# Editing a minibinder against a universal stress protein

The surface that the binder covered lay along one helix and a neighboring strand of a universal stress protein from Cystobacterineae. Nonpolar side chains lined the seam between them, with charged and polar ones around it.

The target sequence was: MIHSVLIPVDLLPNSERVVERTALLPLAATAKVTLLHVVPKLGLRRAGQHVEEDALKALKTLGRKLARALPRKAELTTVVKTGTPHVEITRHARSLKPELIVMGRVGSRAFRELFIGSTAERIIRQALLPVLVVRLPARGPYQQPLFALEDDPAAQEVLAFGLQMIPEPRPPLALVHAYDPPLQGLVYPSLSPETLMEHRRHYHQQAIHRMATLLSIAQLSGRIPGLEEASWKHYVRYGSPRMVIPKTVTQRDADLLVLGTQGRSGVAHAFLGTVAGDVLREVPCDVLVVPPRHTPKGRTRKLRRANR

The starting design, a three-helix minibinder of 63 residues, was: MTREEMRKEAKRLARKILYAQDHGEDVDLFDAAKLLNLNIALEGSDDLVAQMDKMEKEIKEDE

Predicted complex (target, then binder):
Amino acid sequence: MIHSVLIPVDLLPNSERVVERTALLPLAATAKVTLLHVVPKLGLRRAGQHVEEDALKALKTLGRKLARALPRKAELTTVVKTGTPHVEITRHARSLKPELIVMGRVGSRAFRELFIGSTAERIIRQALLPVLVVRLPARGPYQQPLFALEDDPAAQEVLAFGLQMIPEPRPPLALVHAYDPPLQGLVYPSLSPETLMEHRRHYHQQAIHRMATLLSIAQLSGRIPGLEEASWKHYVRYGSPRMVIPKTVTQRDADLLVLGTQGRSGVAHAFLGTVAGDVLREVPCDVLVVPPRHTPKGRTRKLRRANR
Amino acid sequence: MTREEMRKEAKRLARKILYAQDHGEDVDLFDAAKLLNLNIALEGSDDLVAQMDKMEKEIKEDE
């Protein structure tokens, strides 16, 4: 059950899809839901207070639609901020510490070409919590979830949080793993067909071993309810993740793709890998991006005293 | 489950995985996870690749 959700919206027509999707998520009866809109700064042509009042009115209208679909004991808060969208959304997320951010994609592809990354990609890199990017009409619970599993720090949380997002009874699920041995078969034209076949079998077996290990750990943890009871289709495919994952999305007609970020490397802003960013921009379905589980730093007195 | 039952199940899973691999079919990753766990219980090893190589050789000798 999801207990706290932050929903940044741009108040364009696709904002209704974001709100409708949120209402279909497995929310706790007492879930705390925050609708947030960020009004951009309007240089010399500003109408600041009137724009914020208009934005709040539109946001409350969207909020009433959401409130009708929420559990009766859920709390809905509407918030308007002025500033840069990804900065204010990340700042608000750090204050609220929601379990999930649910948002739409930024504008058209034309506007995306003007930025290094989309607003969603920047939030994913900075928020360090699960982000659901909504693209599809919210016509019901997800029916074709696809999990992109990689041998990285996020793998266990991809399984755990991804399954938590899919209410029981669960539909048939799919798992995709791409394995790409570096620059091998094409640079050795003298290799016999038999040798090339054994080379591919070897790397395929290694890929199976890595995935089997991850699934064994997930099973033995006991922290992922329904993992073994679900019906899974497995796609272990030769190729780069950038090519394999979108192809599998198309092949499965997936309505949800669950994928992880690269592992944490301290304070680096490259938390979201190039592959995940490319996939996020290209797939037509909803995308849940899951960071690694926060490893408890232990109970340090310095951290507790700093908060006093 | 007895050790003999575990060995029988491990051989069954290995044949199934090898068949899928050899025919370009999708391998069931929970089968592979179960085989890994059986190998740990039987041999104390988590080396699935070595286990599969050994079992493939045994299966070829039976053919």

Every structure and binding effect here was inferred by computation, and none was measured. A script chose the edits and placed each set in the running best. Residues numbered up to 63 below belong to the binder, and higher numbers to the target.

## 1. Positions 18 and 21

The predicted annotation for L to M at position 18 with Q to S at position 21 was affinity-reducing. On the binder's first helix, Q21 had hydrogen-bonded to the target's H204, Q205 and the backbone of R201, while L18 had grazed R201 and Q205. Neither replacement held a contact, and the salt bridge from binder D22 to R201 disappeared. Serine was probably too short, though the edits were not separated. The starting design stayed.

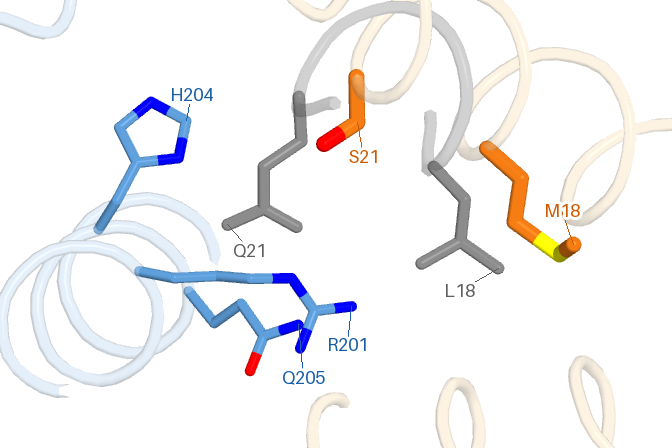
Q to S at position 21 and L to M at position 18 near target R201, H204 and Q205, with old side chains gray, new ones orange and target residues blue. These views use one predicted model apiece and draw its polar contacts as dashes; some don't hold up in repeat predictions, and the text doesn't count them.

## 2. Position 29

In the model, L to D at position 29 seemed strongly unfavorable to binding. From the second helix, L29 had nestled among the target's I208, M211, L215, H234 and V236, its backbone hydrogen-bonded to H234. The mutant could not be placed reliably and was dropped. Burying a charge in that largely nonpolar pocket was the likely cost.

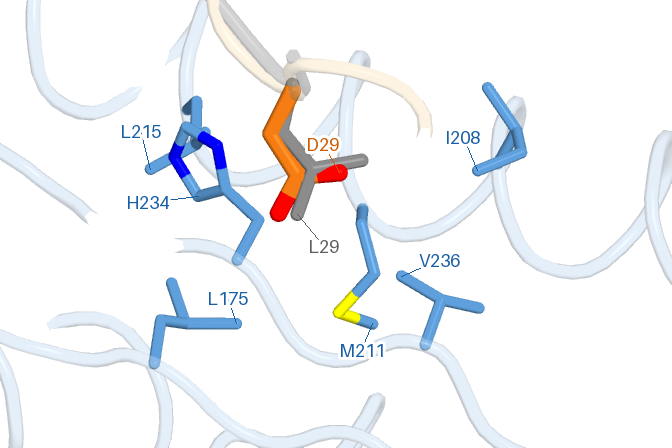
L to D at position 29, laid onto the earlier pose, among target I208, M211, L215, H234 and V236.

## 3. Positions 21, 37 and 52

Q to E at position 21, N to R at position 37 and M to I at position 52 were evaluated together for binding, and the computed call was roughly neutral. On the second helix, R37 kept the hydrogen bond to target S216, added one to Q219 and reached L220. But E21 lost glutamine's hydrogen bonds, and I52 gave up a faint touch on Q205. Gains and losses may have cancelled, and the starting design remained.

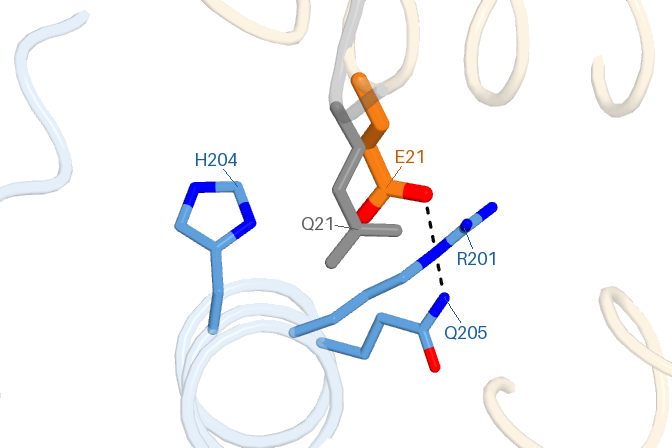
Q to E at position 21 beside target R201, H204 and Q205.

## 4. Positions 37 and 51

N to R at position 37 with Q to F at position 51 was predicted to make the binder more potent at binding. The long arginine again reached beyond target S216 to Q219 and L220, this time with binder Q21 retained. Position 51, on the third helix, had no lasting target contact before or after. Arginine was thus the more visible explanation, although an indirect contribution from F51 remained possible. Both edits entered the running best.

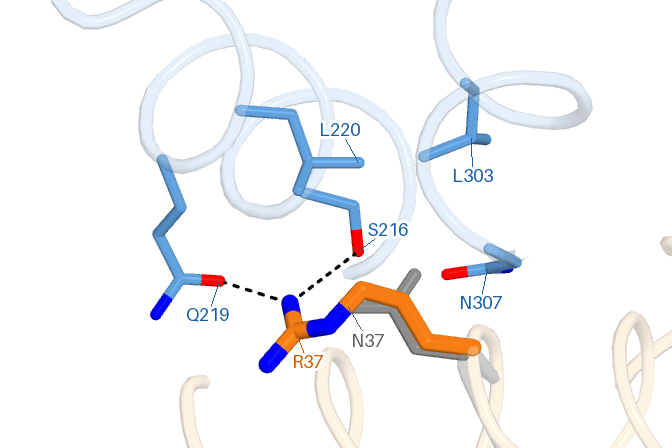
N to R at position 37 with target S216, Q219 and L220.

## 5. Position 33

For A to V at position 33, the computed annotation was affinity-enhancing. Alanine, on the second helix, had rested against the target's A212 and S216. Valine kept both and added L215, a residue also touched by binder L29 and F30. A slightly larger nonpolar side chain apparently filled spare room, outweighing lost contacts from binder D26 to H234 and L36 to T213. V33 was carried forward.

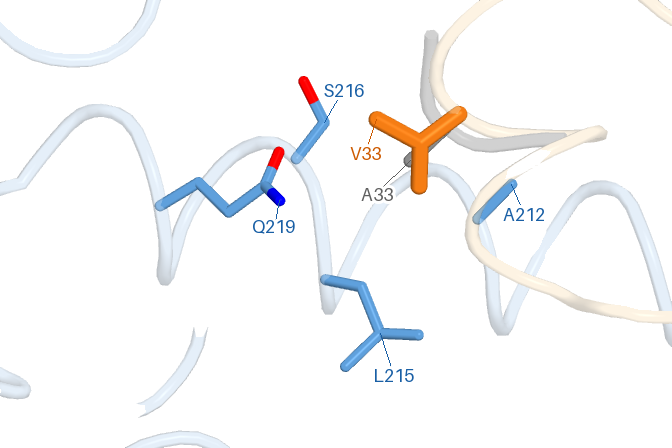
A to V at position 33 against target A212, L215, S216 and Q219.

## 6. Positions 28, 46 and 47

Placed in the running best, D to Y at position 28, D to S at position 46 and D to Y at position 47 seemed highly unfavorable to predicted binding. All three sat in loops. D28 had brushed target H234, D47 had brushed H209, and D46 had made a backbone hydrogen bond with H209. No trustworthy complex emerged, and the mutant was set aside. Those light contacts did not readily explain so large a loss; perhaps the aspartates shaped the loops.

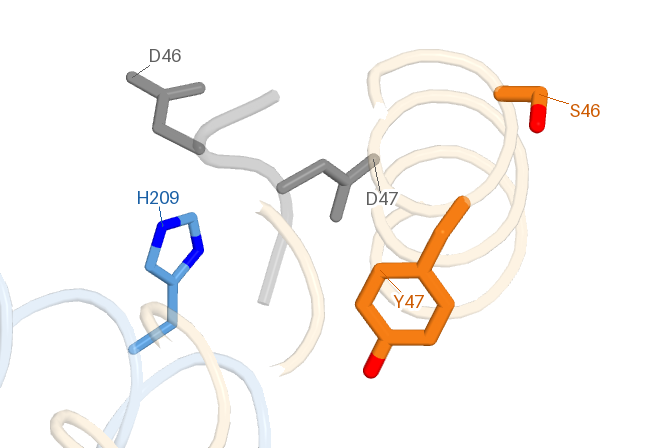
D to Y at position 47 and D to S at position 46, laid onto the earlier pose, near target H209.

## 7. Positions 21, 53 and 54

When Q to V at position 21, D to K at position 53 and K to L at position 54 were evaluated, the predicted call on binding was favorable. V21 gave up hydrogen bonds to target H204 and Q205 but still leaned on H204, while binder L18 and M52 settled against Q205. On the third helix, position 53 traded a glancing contact with Q205 for one with H202, and position 54 stayed uninvolved. Nonpolar packing may have replaced the polar bonds, but no single edit could be credited. All three were kept.

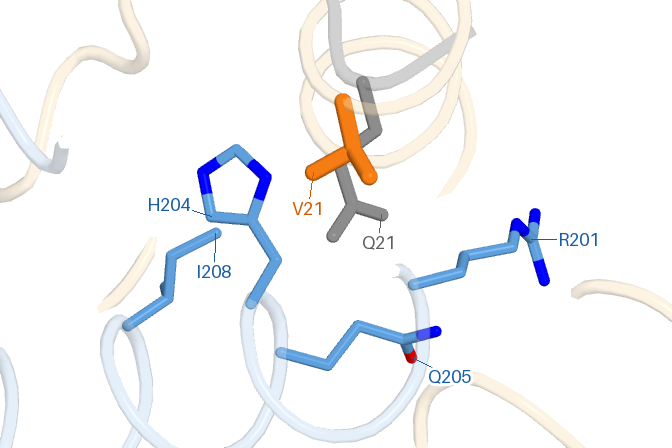
Q to V at position 21 near target R201, H204, Q205 and I208.

## 8. Position 48

L to F at position 48 was expected to leave the binder about as potent at binding as the running best. On the third helix, leucine had lain against target H209. The ring kept that contact and reached I208, but binder L18 lost its hold on Q205. The extra bulk seemed to exchange one contact for another, and L48 stayed.

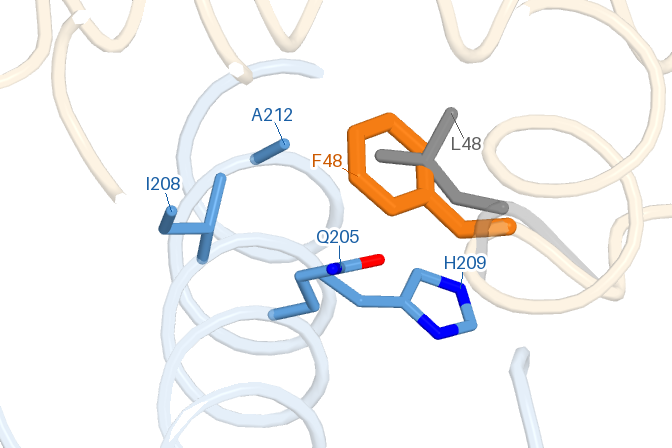
L to F at position 48 beside target Q205, I208, H209 and A212.

## 9. Positions 21, 29 and 53

V to R at position 21, L to I at position 29 and K to R at position 53 drew a predicted annotation of sharply affinity-reducing. V21 had touched target H204, L29 had filled the nonpolar pocket, and K53 had only skimmed H202. The mutant had no dependable placement and was discarded. A bulky charge at 21 or an altered shape at 29 could have been responsible.

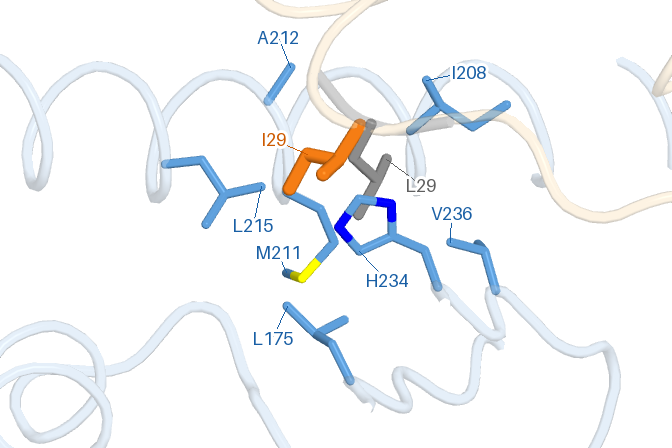
L to I at position 29, laid onto the earlier pose, among target I208, M211, L215, H234 and V236.

## 10. Positions 21, 22 and 36

V to M at position 21, D to E at position 22 and L to M at position 36 appeared unfavorable to modelled binding. M21 spread from target H204 to Q205 and I208, and M36 firmed up a contact with T213. Yet E22, despite keeping the charge, lost the salt bridge to R201, and binder L18 and V33 slipped off Q205 and L215, respectively. The longer side chains may have disturbed the fit, and none was retained.

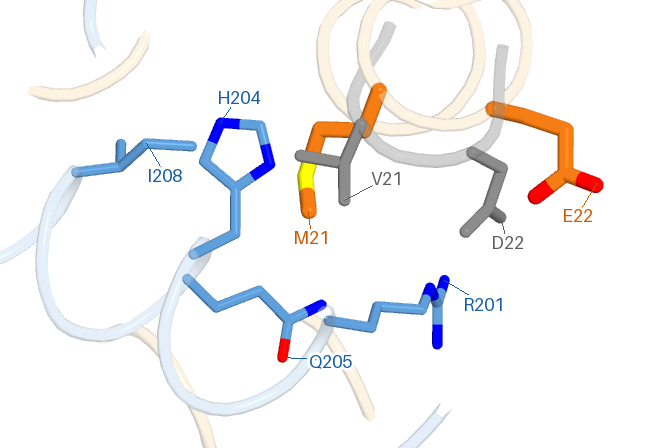
V to M at position 21 and D to E at position 22 with target R201, H204, Q205 and I208.

## 11. Positions 30, 36 and 37

F to T at position 30, L to E at position 36 and R to N at position 37 were assessed for binding, and the computed call was very unfavorable. On the second helix, F30 had spanned the target's L215, Q219, L227, E228, W232 and H234, whereas threonine merely grazed H234. E36 gained a hydrogen bond to T213, but N37 lost the one to Q219, and binder D26 lost its salt bridge to K233. Removing the ring plausibly mattered most, though it was not tested alone. The running best stood.

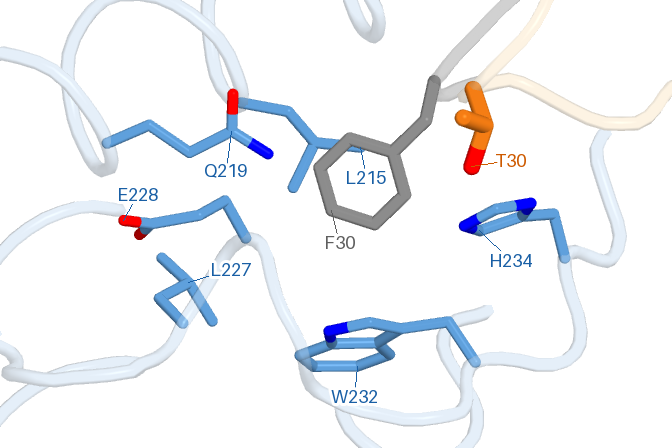
F to T at position 30 among target L215, Q219, L227, E228, W232 and H234.

## 12. Positions 48 and 49

L to S at position 48 with V to H at position 49 was predicted to render the binder far less potent at binding. S48 still met target H209, but H49 lost valine's contacts with Q205 and Q206. Binder L18 also left Q205, while R37 gained L220. Polar replacements may have loosened the third helix's seat on the target, and both were rejected.

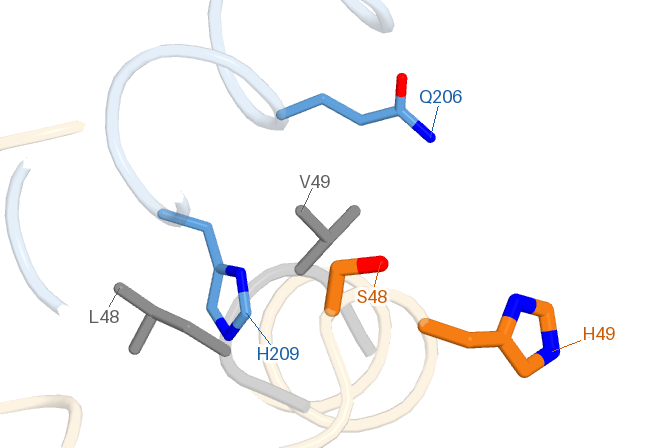
V to H at position 49 and L to S at position 48 near target Q206 and H209, with the old binder laid onto the new pose.

## 13. Position 29

On its own, L to I at position 29 received a computed annotation of affinity-reducing. Isoleucine kept all of leucine's partners and the backbone hydrogen bond, and even added target A212, while binder F30 lost E228. The contacts alone hardly explained the decline; branching close to the backbone may have suited the helix or pocket less well. The milder loss suggested that the other edits in mutant 9 had contributed there. Leucine stayed.

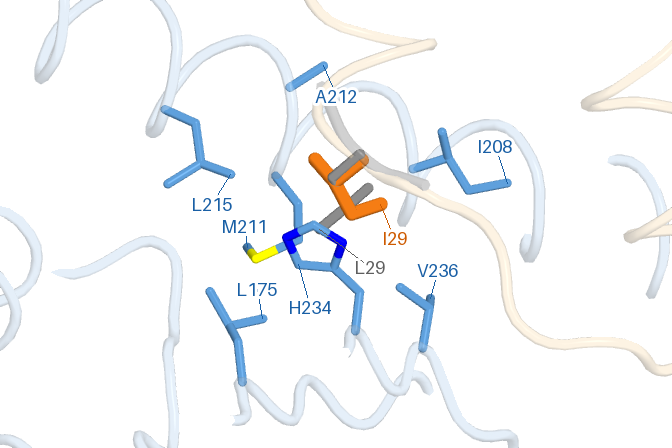
L to I at position 29 with target I208, M211, A212, L215, H234 and V236.

## 14. Positions 27, 37 and 47

V to N at position 27, R to S at position 37 and D to E at position 47 seemed deeply unfavorable to predicted binding. Loop residue V27 had covered target I208, R37 had hydrogen-bonded to Q219, and D47 had lightly touched H209. The mutant found no convincing position and was dropped. A polar group beside I208 and a shorter reach toward Q219 were both plausible causes.

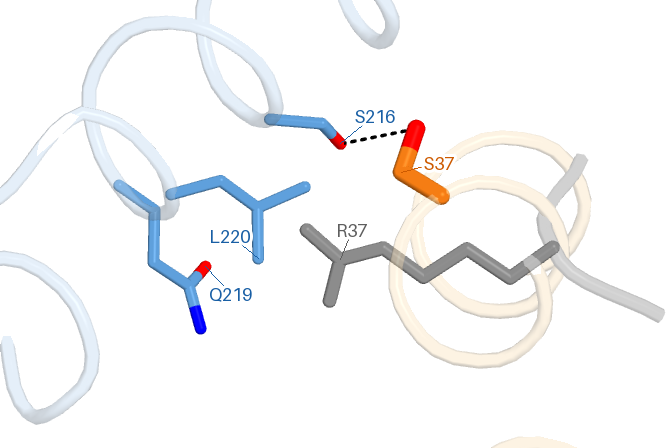
R to S at position 37 near target S216, Q219 and L220.

## 15. Positions 30, 33 and 56

Evaluation of F to L at position 30, V to F at position 33 and E to A at position 56 gave a strongly unfavorable call on modelled binding. L30 retained only target L227 and E228. F33 kept S216 but exchanged A212 and L215 for L227, suggesting that a ring overfilled the space that had suited valine. On the third helix, A56 lost the salt bridge to R201, and binder D26 lost its bridge to K233. None of these edits was kept.

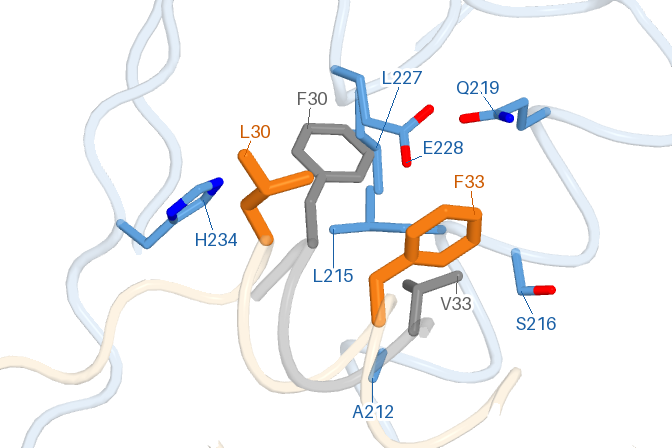
F to L at position 30 and V to F at position 33 with target A212, L215, S216, L227 and E228.

## 16. Positions 29 and 52

L to V at position 29 with M to E at position 52 was expected to make the binder much less potent at binding. L29 had occupied the pocket and M52 had rested on target Q205, but the mutant gave no reliable complex and was discarded. Valine, shorter than leucine and branched like isoleucine, probably fitted poorly, although the new charge at 52 could also have contributed.

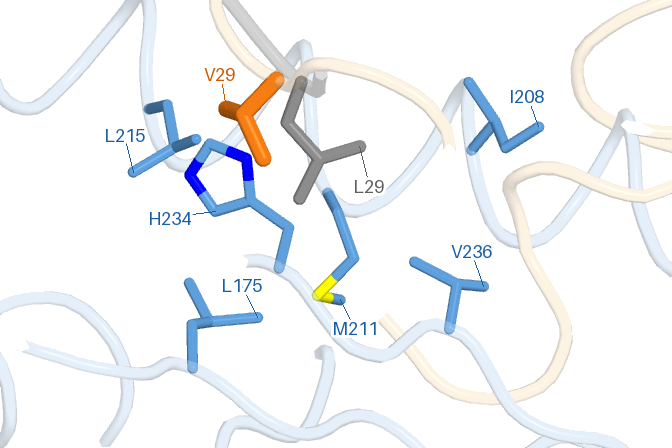
L to V at position 29, laid onto the earlier pose, among target I208, M211, L215, H234 and V236.

## What the target wanted

The overall best was mutant 7, predicted to bind far better than the start. It carried V21, V33, R37, F51, K53 and L54.

Its sequence was: MTREEMRKEAKRLARKILYAVDHGEDVDLFDAVKLLRLNIALEGSDDLVAFMKLMEKEIKEDE

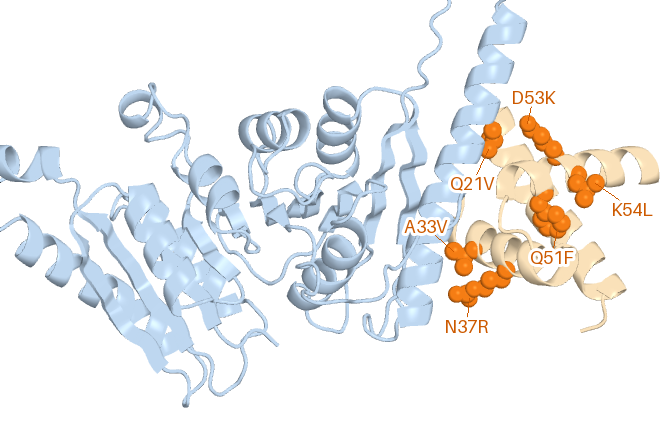
The whole final complex, with the target pale blue, the binder pale orange and side chains that differ from the start as orange spheres.

The predictions favored a nonpolar center on the binder: leucine at 29 in the pocket between the target's helix and strand, phenylalanine at 30 beside W232, and valine at 33 against L215. Around it, the best design placed nonpolar side chains at 18, 21, 27, 48, 49 and 52 along the target helix. At the rim, R37 reached target Q219, D22 and E56 paired with R201, and D26 paired with K233 and R237.

The predictions argued most directly against aspartate or isoleucine at 29. With less certainty, because edits came together, they also disfavored shrinking 30, putting a ring at 33, making 27, 48 or 49 polar, and replacing the loop aspartates or the acids facing R201. Added contacts did not reliably help, and the models favored extra bulk mainly where the existing fit appeared to leave room.